# An antibody Fv against a helix-and-loop patch of holo-[acyl-carrier-protein] synthase

The binder covered a largely helical, highly charged surface of holo-[acyl-carrier-protein] synthase from an unclassified Curtobacterium. Its light chain lay across the helices, while its heavy chain gathered around a short loop between two of them. All structures and outcomes here are model predictions, and none has been checked by experiment.

Target sequence: MSPRIRVGTDMIAVQTVAASIDRFGDRYLDRILSPRERLQCHDEPHRVAARFAGKEAVVKLLRPAPDEPVLPHDVEILSLPSGAPVVRLHHAARDRSVRERLQSVSVSLTHEGGFAAATAVSVIRGKEHQPMSTIIREVLERHGHLSVPVAQVLDTDDLYQVGLTSHATITVMLAVEEECDIEFPDEALTRSTFATIASIEAVVRAQAVAA

Starting Fv: VH: QVQLQQSGADLVRPGASVKLSCTASGFTITDGLMHWVKQRPEQGLEWIGRIYPGSGYIKYAPKFQDKATLTADTSSNTAYLQLSSLTSEDTAVYYCGRGLLIESWGQGTTLTVSS VL: DIVMTQSQKLMSTSVGDRVSITCKASQIVNELVAWYQQKPGQSPKPLIYLASDRQTGVPDRFTGSGSGTDFTLTINNVQSDDLADYFCLQARSTPVTFGAGTKLELK

Folding the sequences together gives this model.
């Protein structure tokens, strides 16, 4: 698969950030910056503005779902001794990056003429480098409509006992075929194939090897 | 290596003014912030204020707002503390420091205010 | 102003002991706390920043812990060279404020 590139960008007026620091003080700083980010920014308005623009650029790159928002603290932007920025993703931001198969996120920060701006870049990995059980679990989370979180389901647990319906099974099958770039053989289209994560994986592995 | 070299001990009269210096090496003072701290033997440490030499922002502790003036000369990589209308209460050791959590300290300057 | 309280002014210890020095903030300061060692006639020496991170060159026997308002500097396997004053600082809010210090002495 050819690599795909994601980009996010943002710009903010330093004066807007300075006014917020003047009006709300430490409450504002604590809301958007971690203690380590405050240490590296020295609480200086143009440095804070650059971090804010960087966080916004990364959020745009991640494209978070409306029901799983990414908060400013979920995106931490730190400086190496050289001054180069490094992005660390936490909580919802990290979860989103894994789900979207993003490699490490890079960011560049700048300020000029009373504005701070940032550009964030990442590369989307091909599906062939993702563990197959992870793909199957993601499909079940999205399409299985299980009565429990998929993380609580063992590879050998009966999926029908945790809420997989005949209709959802068809949707799960089609999504697994698409995500794994395989086709289930006719003899594998049985209730027993979809009874557990392990039985789904066994068929998918058999099809991936048959190339 | 980071070093903060402060001016030498000073003896001054009440009512006078004094200007203490702090010269940085191993880093450029425009890349962060510089603090000034007062230490008296039985009153402990008191933060005077901080200066951001790159942007010109200055913040004073309210107690020192009418006593202290912070300046910096970026060409000599030096921060300054000026103290005015000196009294015996100003007799202390004065430190400069670097970074938000004061990660580097100067050696201190002893100021004695005596008639 | 945020008051940083070190309730123990003097602690007596022996070489090899474990000592814990506490610092309590009057308001939440999160992890924007540092610890310093000061010997007579010397400037403060940074030990810990961000509540728990050791400064470069500080031995592993010095550890910082805590969050919010309650912070602790722990010295394991106390050495004679560790006999000094120890104080905390907060920089979450201006004015930056310091603890009054805890003197560690050998006994």
């Amino acid at each position: 698969m050819s690599p795909r590139i994601r980009v996010g960008t943002d710009m903010i007026a330093v004066q807007t950030v300075a006014a917020s620091i003047d009006r709300f003080g430490d409450r504002y700083l604590d809301r958007i910056l971690s203690p380590r980010e405050r240490l590296q920014c020295h609480d200086e308005p143009h440095r804070v503005a650059a971090r804010f623009a960087g966080k916004e650029a990364v959020v745009k790159l991640l494209r978070p779902a409306p029901d799983e928002p990414v908060l400013p603290h979920d995106v931490e932007i730190l400086s190496l001794p050289s001054g180069a920025p490094v992005v660390r993703l936490h909580h919802a931001a990290r979860d989103r990056s894994v789900r979207e198969r993003l490699q490490s996120v890079s960011v560049s920060l700048t300020h000029e003429g009373g504005f701070a701006a940032a550009t964030a870049v990442s590369v989307i990995r091909g599906k062939e480098h993702q563990p197959m059980s992870t793909i199957i679990r993601e499909v079940l989370e999205r399409h299985g409509h299980l009565s429990v979180p998929v993380a609580q389901v063992l590879d050998t647990d009966d999926l029908y006992q945790v809420g997989l319906t005949s209709h959802a099974t068809i949707t799960v099958m089609l999504a697994v075929e698409e995500e794994c770039d395989i086709e289930f053989p006719d003899e594998a289209l049985t209730r027993s194939t979809f009874a557990t994560i392990a039985s789904i994986e066994a068929v998918v592995r058999a099809q991936a090897v048959a190339a | 290596q980071v070093q903060l070299q402060q001016s030498g001990a000073d003896l001054v009269r009440p009512g006078a003014s004094v200007k203490l210096s702090c010269t940085a090496s191993g880093f450029t003072i425009t890349d962060g912030l510089m603090h000034w701290v007062k230490q008296r033997p039985e009153q402990g440490l008191e933060w005077i204020g901080r200066i951001y030499p790159g942007s010109g922002y200055i913040k004073y502790a309210p107690k020192f707002q009418d006593k202290a003036t912070l300046t910096a000369d970026t060409s000599s990589n030096t921060a300054y503390l000026q103290l005015s209308s000196l009294t015996s209460e100003d007799t202390a050791v004065y430190y400069c420091g670097r970074g938000l959590l004061i990660e580097s300290w100067g050696q201190g300057t002893t100021l004695t205010v005596s008639s | 102003d945020i008051v940083m309280t070190q309730s123990q002014k003097l602690m007596s210890t022996s070489v090899g002991d474990r000592v814990s020095i506490t610092c309590k903030a009057s308001q939440i300061v999160n992890e924007l706390v540092a610890w310093y060692q000061q010997k007579p006639g010397q400037s403060p020496k940074p030990l810990i920043y961000l509540a728990s991170d050791r400064q470069t060159g500080v031995p592993d026997r010095f550890t910082g812990s805590g969050s919010g308002t309650d912070f602790t500097l722990t010295i394991n396997n106390v050495q004679s060279d560790d006999l000094a004053d120890y104080f905390c600082l907060q920089a979450r809010s201006t004015p930056v404020t310091f603890g009054a210090g805890t003197k560690l002495e050998l006994k």

Residues are numbered sequentially along each chain, not by an antibody numbering scheme. The target offered acidic D26 and D30, a helical face bearing P35, R36, R38 and L39, and the H42–D43–E44 loop leading into P45 and R47. Each variant was made from the working design, the best so far, and compared with it.

## Around the target's H42

The first swap was heavy-chain L33Y, in CDR-H1, where the leucine rested against the target's H42. This variant was predicted to bind far more weakly, and no reliable complex emerged. A large, rigid ring may have been hard to accommodate so close to the target's loop.

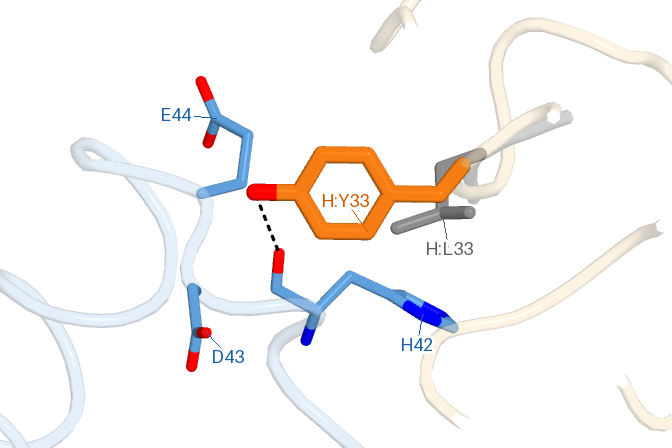
Heavy-chain L33Y beside target H42, D43 and E44, with the old side chain gray, the new one orange and target residues blue. The close-ups each come from a single predicted structure, whose polar contacts are dashed; the discussion ignores those that don't recur across predictions.

The next variant combined heavy-chain G32Y, L33R and Y52L. The glycine had only grazed the target's H42 and R47, and the leucine lay against H42. The tyrosine, in CDR-H2, contacted H42 and E44 and hydrogen-bonded to the H42 backbone. Predicted binding was essentially unchanged, so the starting design stayed.

Heavy-chain Y32 now leaned on the target's H42, and R33 bonded to the H42 backbone and formed a salt bridge with D43. However, heavy-chain L52 hardly reached the loop, and L100 gave up its packing there while gaining a backbone hydrogen bond. Gains and losses plausibly cancelled.

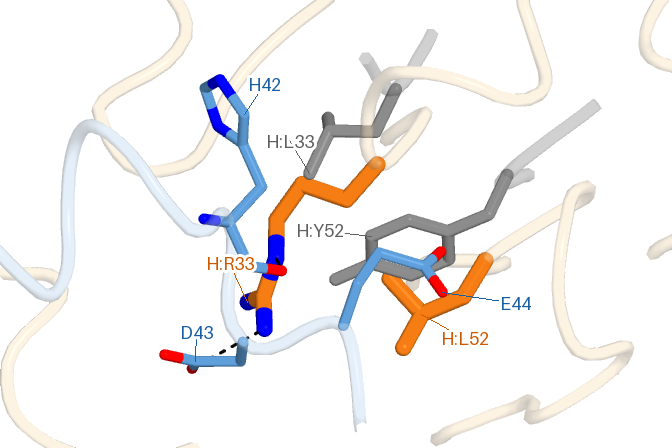
Heavy-chain Y52L and L33R with target H42, D43 and E44.

Heavy-chain L33N then put a small amide in place of the leucine that touched the target's H42. The swap was predicted to improve binding, and this variant became the working design.

The asparagine itself only brushed the histidine, but its neighbors rearranged. Heavy-chain R50 gained a salt bridge with the target's D43. Heavy-chain D31 moved its backbone hydrogen bond from the target's R47 to H42, while heavy-chain Y52 shifted its hydrogen bond from the H42 backbone to R47. A compact polar residue probably let the surrounding side chains settle better against the charged loop.

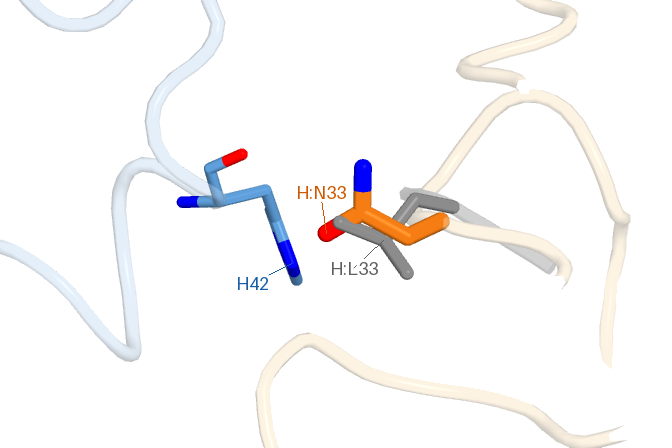
Heavy-chain L33N next to target H42.

## The helical face and the rim near P45

Heavy-chain D31S and N33Q were tried with light-chain L32M. The backbone of D31 had bonded to the target's H42, N33 sat at the edge of that histidine, and the CDR-L1 leucine lay on the target's P35 and R38. Predicted binding was much weaker, with no dependable placement of the Fv. The longer glutamine may have disturbed the arrangement around H42, but any of these swaps could have contributed.

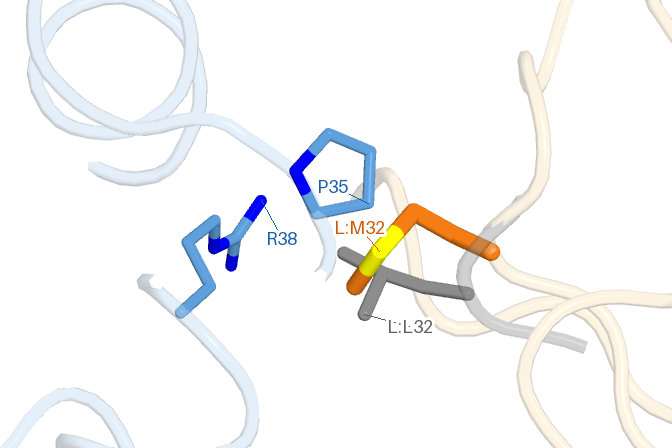
Light-chain L32M with target P35 and R38.

Another variant carried heavy-chain Y57E with light-chain L32V and S93T. The tyrosine had covered the target's E44 and P45, the leucine touched P35 and R38, and the serine hydrogen-bonded to D26. Together they were predicted to impair binding severely, and the model settled on no convincing pose. Glutamate would have brought negative charge near the target's E44, and valine has less reach than leucine, though neither effect was isolated.

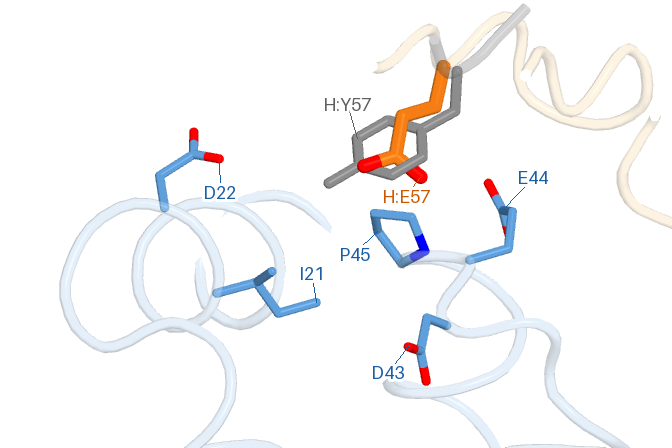
Heavy-chain Y57E laid onto the working design's pose, with target I21, D22, D43, E44 and P45.

## CDR-L3 and CDR-H2 on opposite flanks

Light-chain R92, in CDR-L3, had mixed surroundings. It lay against the target's D26, formed a salt bridge with D30 and made a backbone hydrogen bond to R38, whose positive charge was close to its own. Light-chain R92F was combined with light-chain L32M, at the contact with the target's P35 and R38, and heavy-chain Y57R, at the contact with E44 and P45. The variant was predicted to bind more weakly.

Light-chain M32 kept the leucine's partners. Light-chain F92 rested on the target's D30 and kept the backbone bond, but lost the salt bridge and the D26 contact. Heavy-chain R57 retained only the target's P45, and Y52 no longer packed against R47. Thinner packing on both flanks may explain the decline.

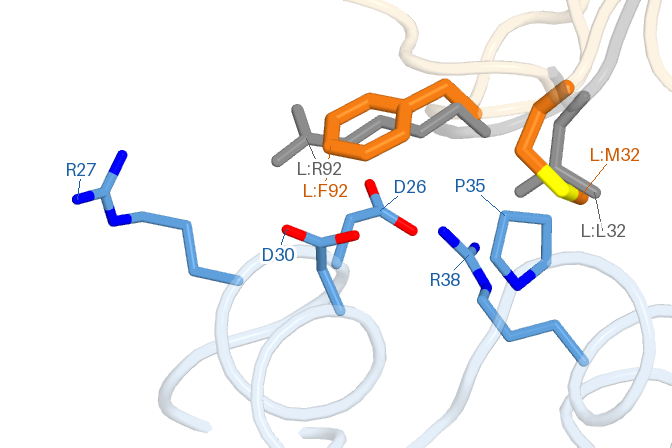
Light-chain R92F and L32M with target D26, R27, D30, P35 and R38.

Light-chain R92D reversed the charge between the target's D30 and R38, and came with heavy-chain Y52F and S55G. Those swaps removed hydroxyls that had bonded to the target's R47 and E44, respectively. Predicted binding fell sharply.

Light-chain D92 gained a salt bridge with the target's R38 but now faced the like charge of D30. Heavy-chain F52 lay on the target's E44 and H46, away from H42 and R47, and G55 made no lasting contact. Heavy-chain D31 and L100 also let go of the target's H42. New contacts elsewhere apparently could not make up for the loosened grip on the loop.

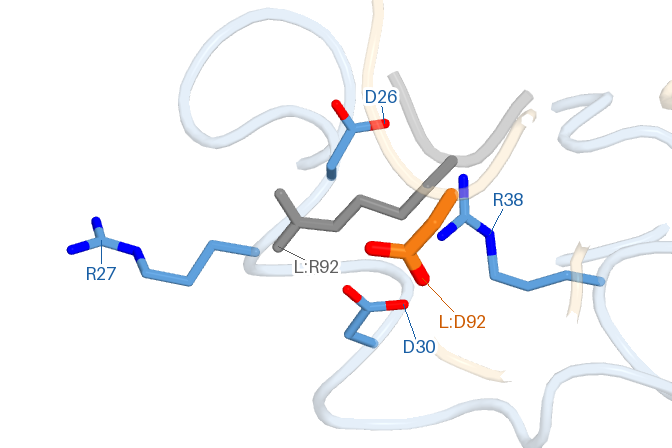
Light-chain R92D with target D26, R27, D30 and R38.

Light-chain R92Q, at the same site by the target's D26, D30 and R38, was next joined by heavy-chain S55Y and Y57K. The serine had bonded to the target's E44, and the tyrosine had covered E44 and P45. This combination was predicted to bind much more weakly and gave no trustworthy complex. Crowding at heavy-chain position 55 and loss of the ring at 57 were both plausible causes.

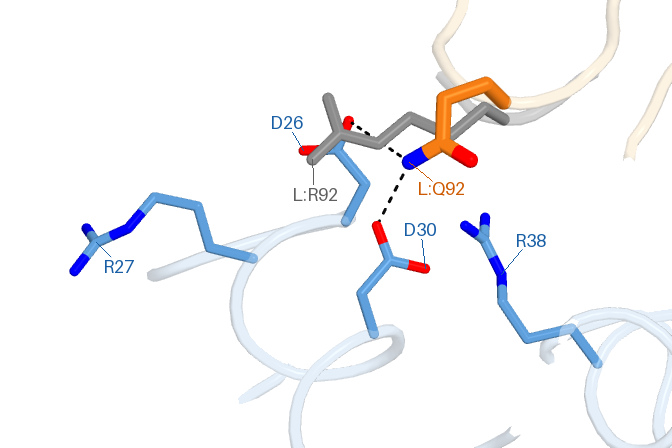
Light-chain R92Q with target D26, R27, D30 and R38.

Heavy-chain G32T was then combined with light-chain E31Q and R92F. The glycine had skimmed the target's H42, the glutamate lay on P35, and the arginine paired with D30 near R38. Predicted binding was stronger, and all three swaps entered the working design.

Light-chain F92 now spread over the target's D26 and D30 and kept its backbone bond to R38, while light-chain S93 packed against D26. Light-chain Q31 stayed on the target's P35. Heavy-chain T32 still made only a glancing contact, but N33 fitted more closely against the target's H42. Removing charge repulsion with R38 while keeping a broad side chain may have helped. Still, R92F had also appeared in a variant with weaker predicted binding, so the credit belonged to the combination.

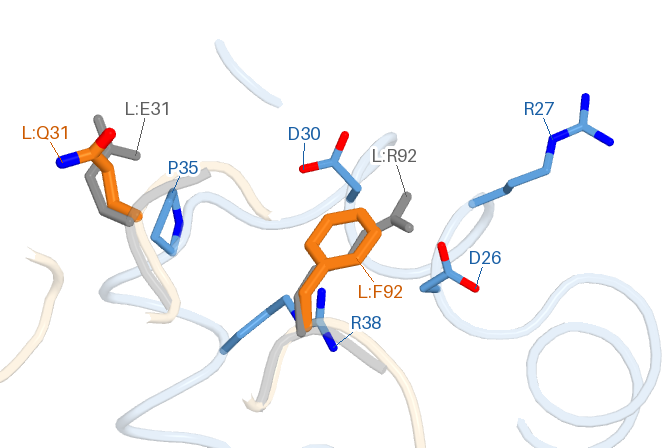
Light-chain R92F and E31Q with target D26, R27, D30, P35 and R38.

## The nonpolar center and its light-chain edge

The following variant carried heavy-chain L100A with light-chain L32P and Y49R. L100, in CDR-H3, had nestled among the target's R38, L39, H42 and D43. Light-chain L32 covered the target's P35 and R38, and the framework tyrosine touched L39. The swaps were predicted to impair binding heavily, leaving no well-defined pose. They probably stripped nonpolar cover from the middle of the site, and the proline may also have distorted CDR-L1.

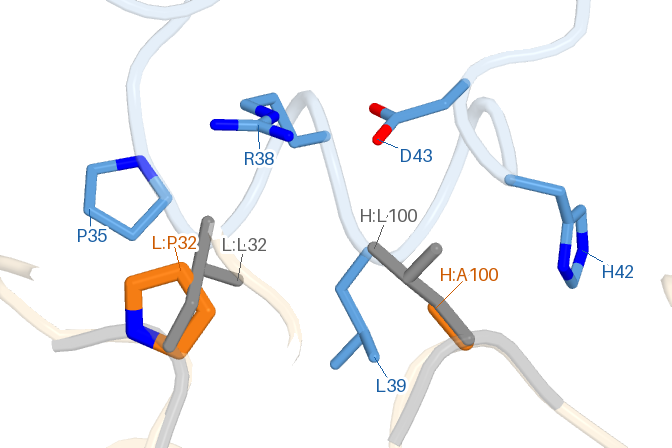
Heavy-chain L100A and light-chain L32P laid onto the working design's pose, with target P35, R38, L39, H42 and D43.

Light-chain Q27L changed a glutamine that only just reached the target's D26. Predicted binding stayed about the same, and the swap was not kept. The leucine found no stable partner, suggesting that this position was too peripheral to matter much.

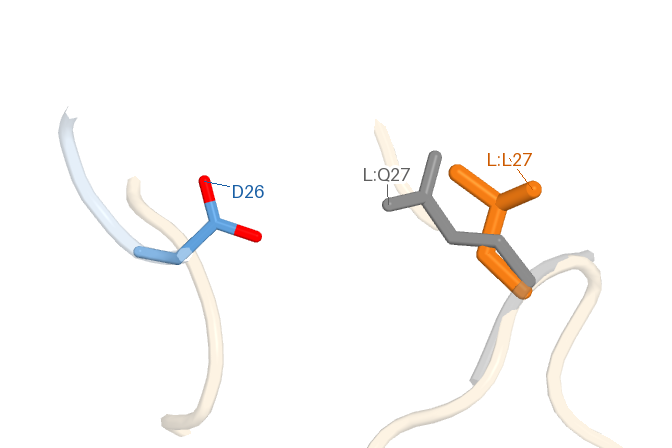
Light-chain Q27L near target D26.

## CDR-H2 along the acidic loop

Heavy-chain Y52E replaced the ring that lay against the target's H42, E44 and R47 and hydrogen-bonded to R47. On its own, it was predicted to weaken binding greatly, and no credible complex formed. Leucine had been tolerated here alongside other swaps, so losing the ring may not have been the whole problem. Negative charge beside the target's D43 and E44 probably added to the cost.

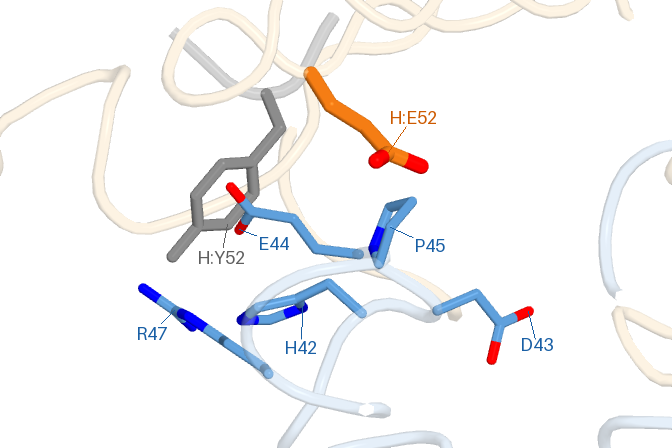
Heavy-chain Y52E with target H42, D43, E44, P45 and R47.

Heavy-chain Y57M was tried with light-chain L32I and F92L. The original residues had rested, respectively, on the target's P45, on P35 and R38, and on D26 and D30. Predicted binding was far weaker, and the Fv could not be placed with confidence. All the replacements were hydrophobic, so side-chain shape or aromatic surface seemed to matter at one or more of these sites.

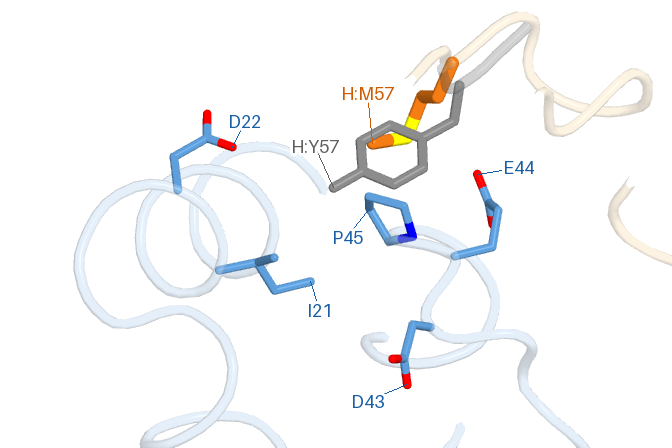
Heavy-chain Y57M laid onto the working design's pose, with target I21, D22, D43, E44 and P45.

Heavy-chain R50Y changed the arginine that formed a salt bridge with the target's D43. This variant was predicted to bind far more weakly, again without a reliable pose. As the only swap, it suggested that the charge pair was important, although the ring may also have fitted poorly.

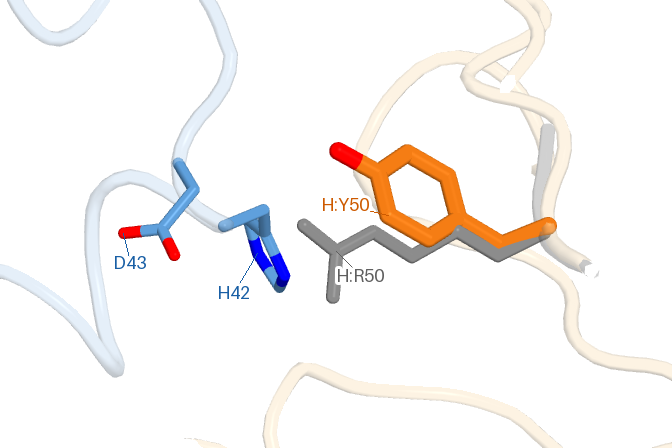
Heavy-chain R50Y laid onto the working design's pose, with target H42 and D43.

## The whole interface

The best design carried heavy-chain G32T and L33N with light-chain E31Q and R92F, and was predicted to bind far more tightly than the starting Fv. In its confidently modelled complex, heavy-chain N33 also hydrogen-bonded to the backbone of the target's H42, and light-chain N30 to the target's D30.

Final Fv: VH: QVQLQQSGADLVRPGASVKLSCTASGFTITDTNMHWVKQRPEQGLEWIGRIYPGSGYIKYAPKFQDKATLTADTSSNTAYLQLSSLTSEDTAVYYCGRGLLIESWGQGTTLTVSS VL: DIVMTQSQKLMSTSVGDRVSITCKASQIVNQLVAWYQQKPGQSPKPLIYLASDRQTGVPDRFTGSGSGTDFTLTINNVQSDDLADYFCLQAFSTPVTFGAGTKLELK

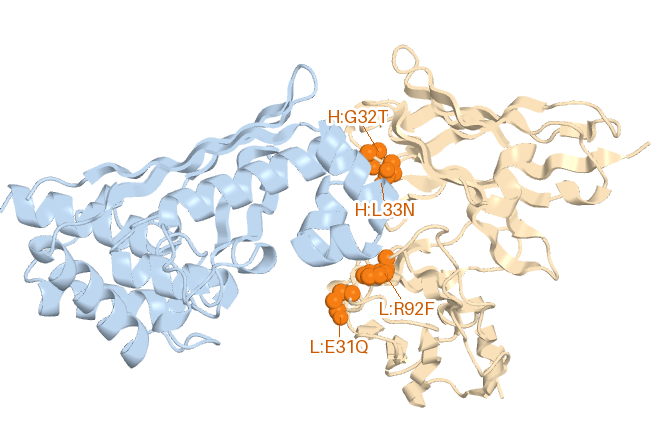
The final complex, with the target pale blue, the binder pale orange and side chains that differ from the start as orange spheres.

The predictions gave their clearest guidance at the target's H42–E44 loop, where single swaps were tested. They favored a small polar residue at heavy-chain 33, arginine at 50 to meet the target's D43, and tyrosine at 52 to span H42, E44 and R47. They disfavored tyrosine at heavy-chain 33 or 50 and glutamate at 52.

Elsewhere the evidence came mostly from combined swaps. The favored designs kept heavy-chain S55 bonded to the target's E44 and heavy-chain Y57 on P45. They covered the target's P35, R38 and L39 with heavy-chain L100 and light-chain L32 and Y49, and no variant that changed these was predicted to do as well. Light-chain D53 paired with the target's R36 but was never varied. Between the target's D30 and R38, where either charge has a like-charged neighbor, the predictions favored phenylalanine at light-chain 92, in the company of light-chain Q31 and heavy-chain T32.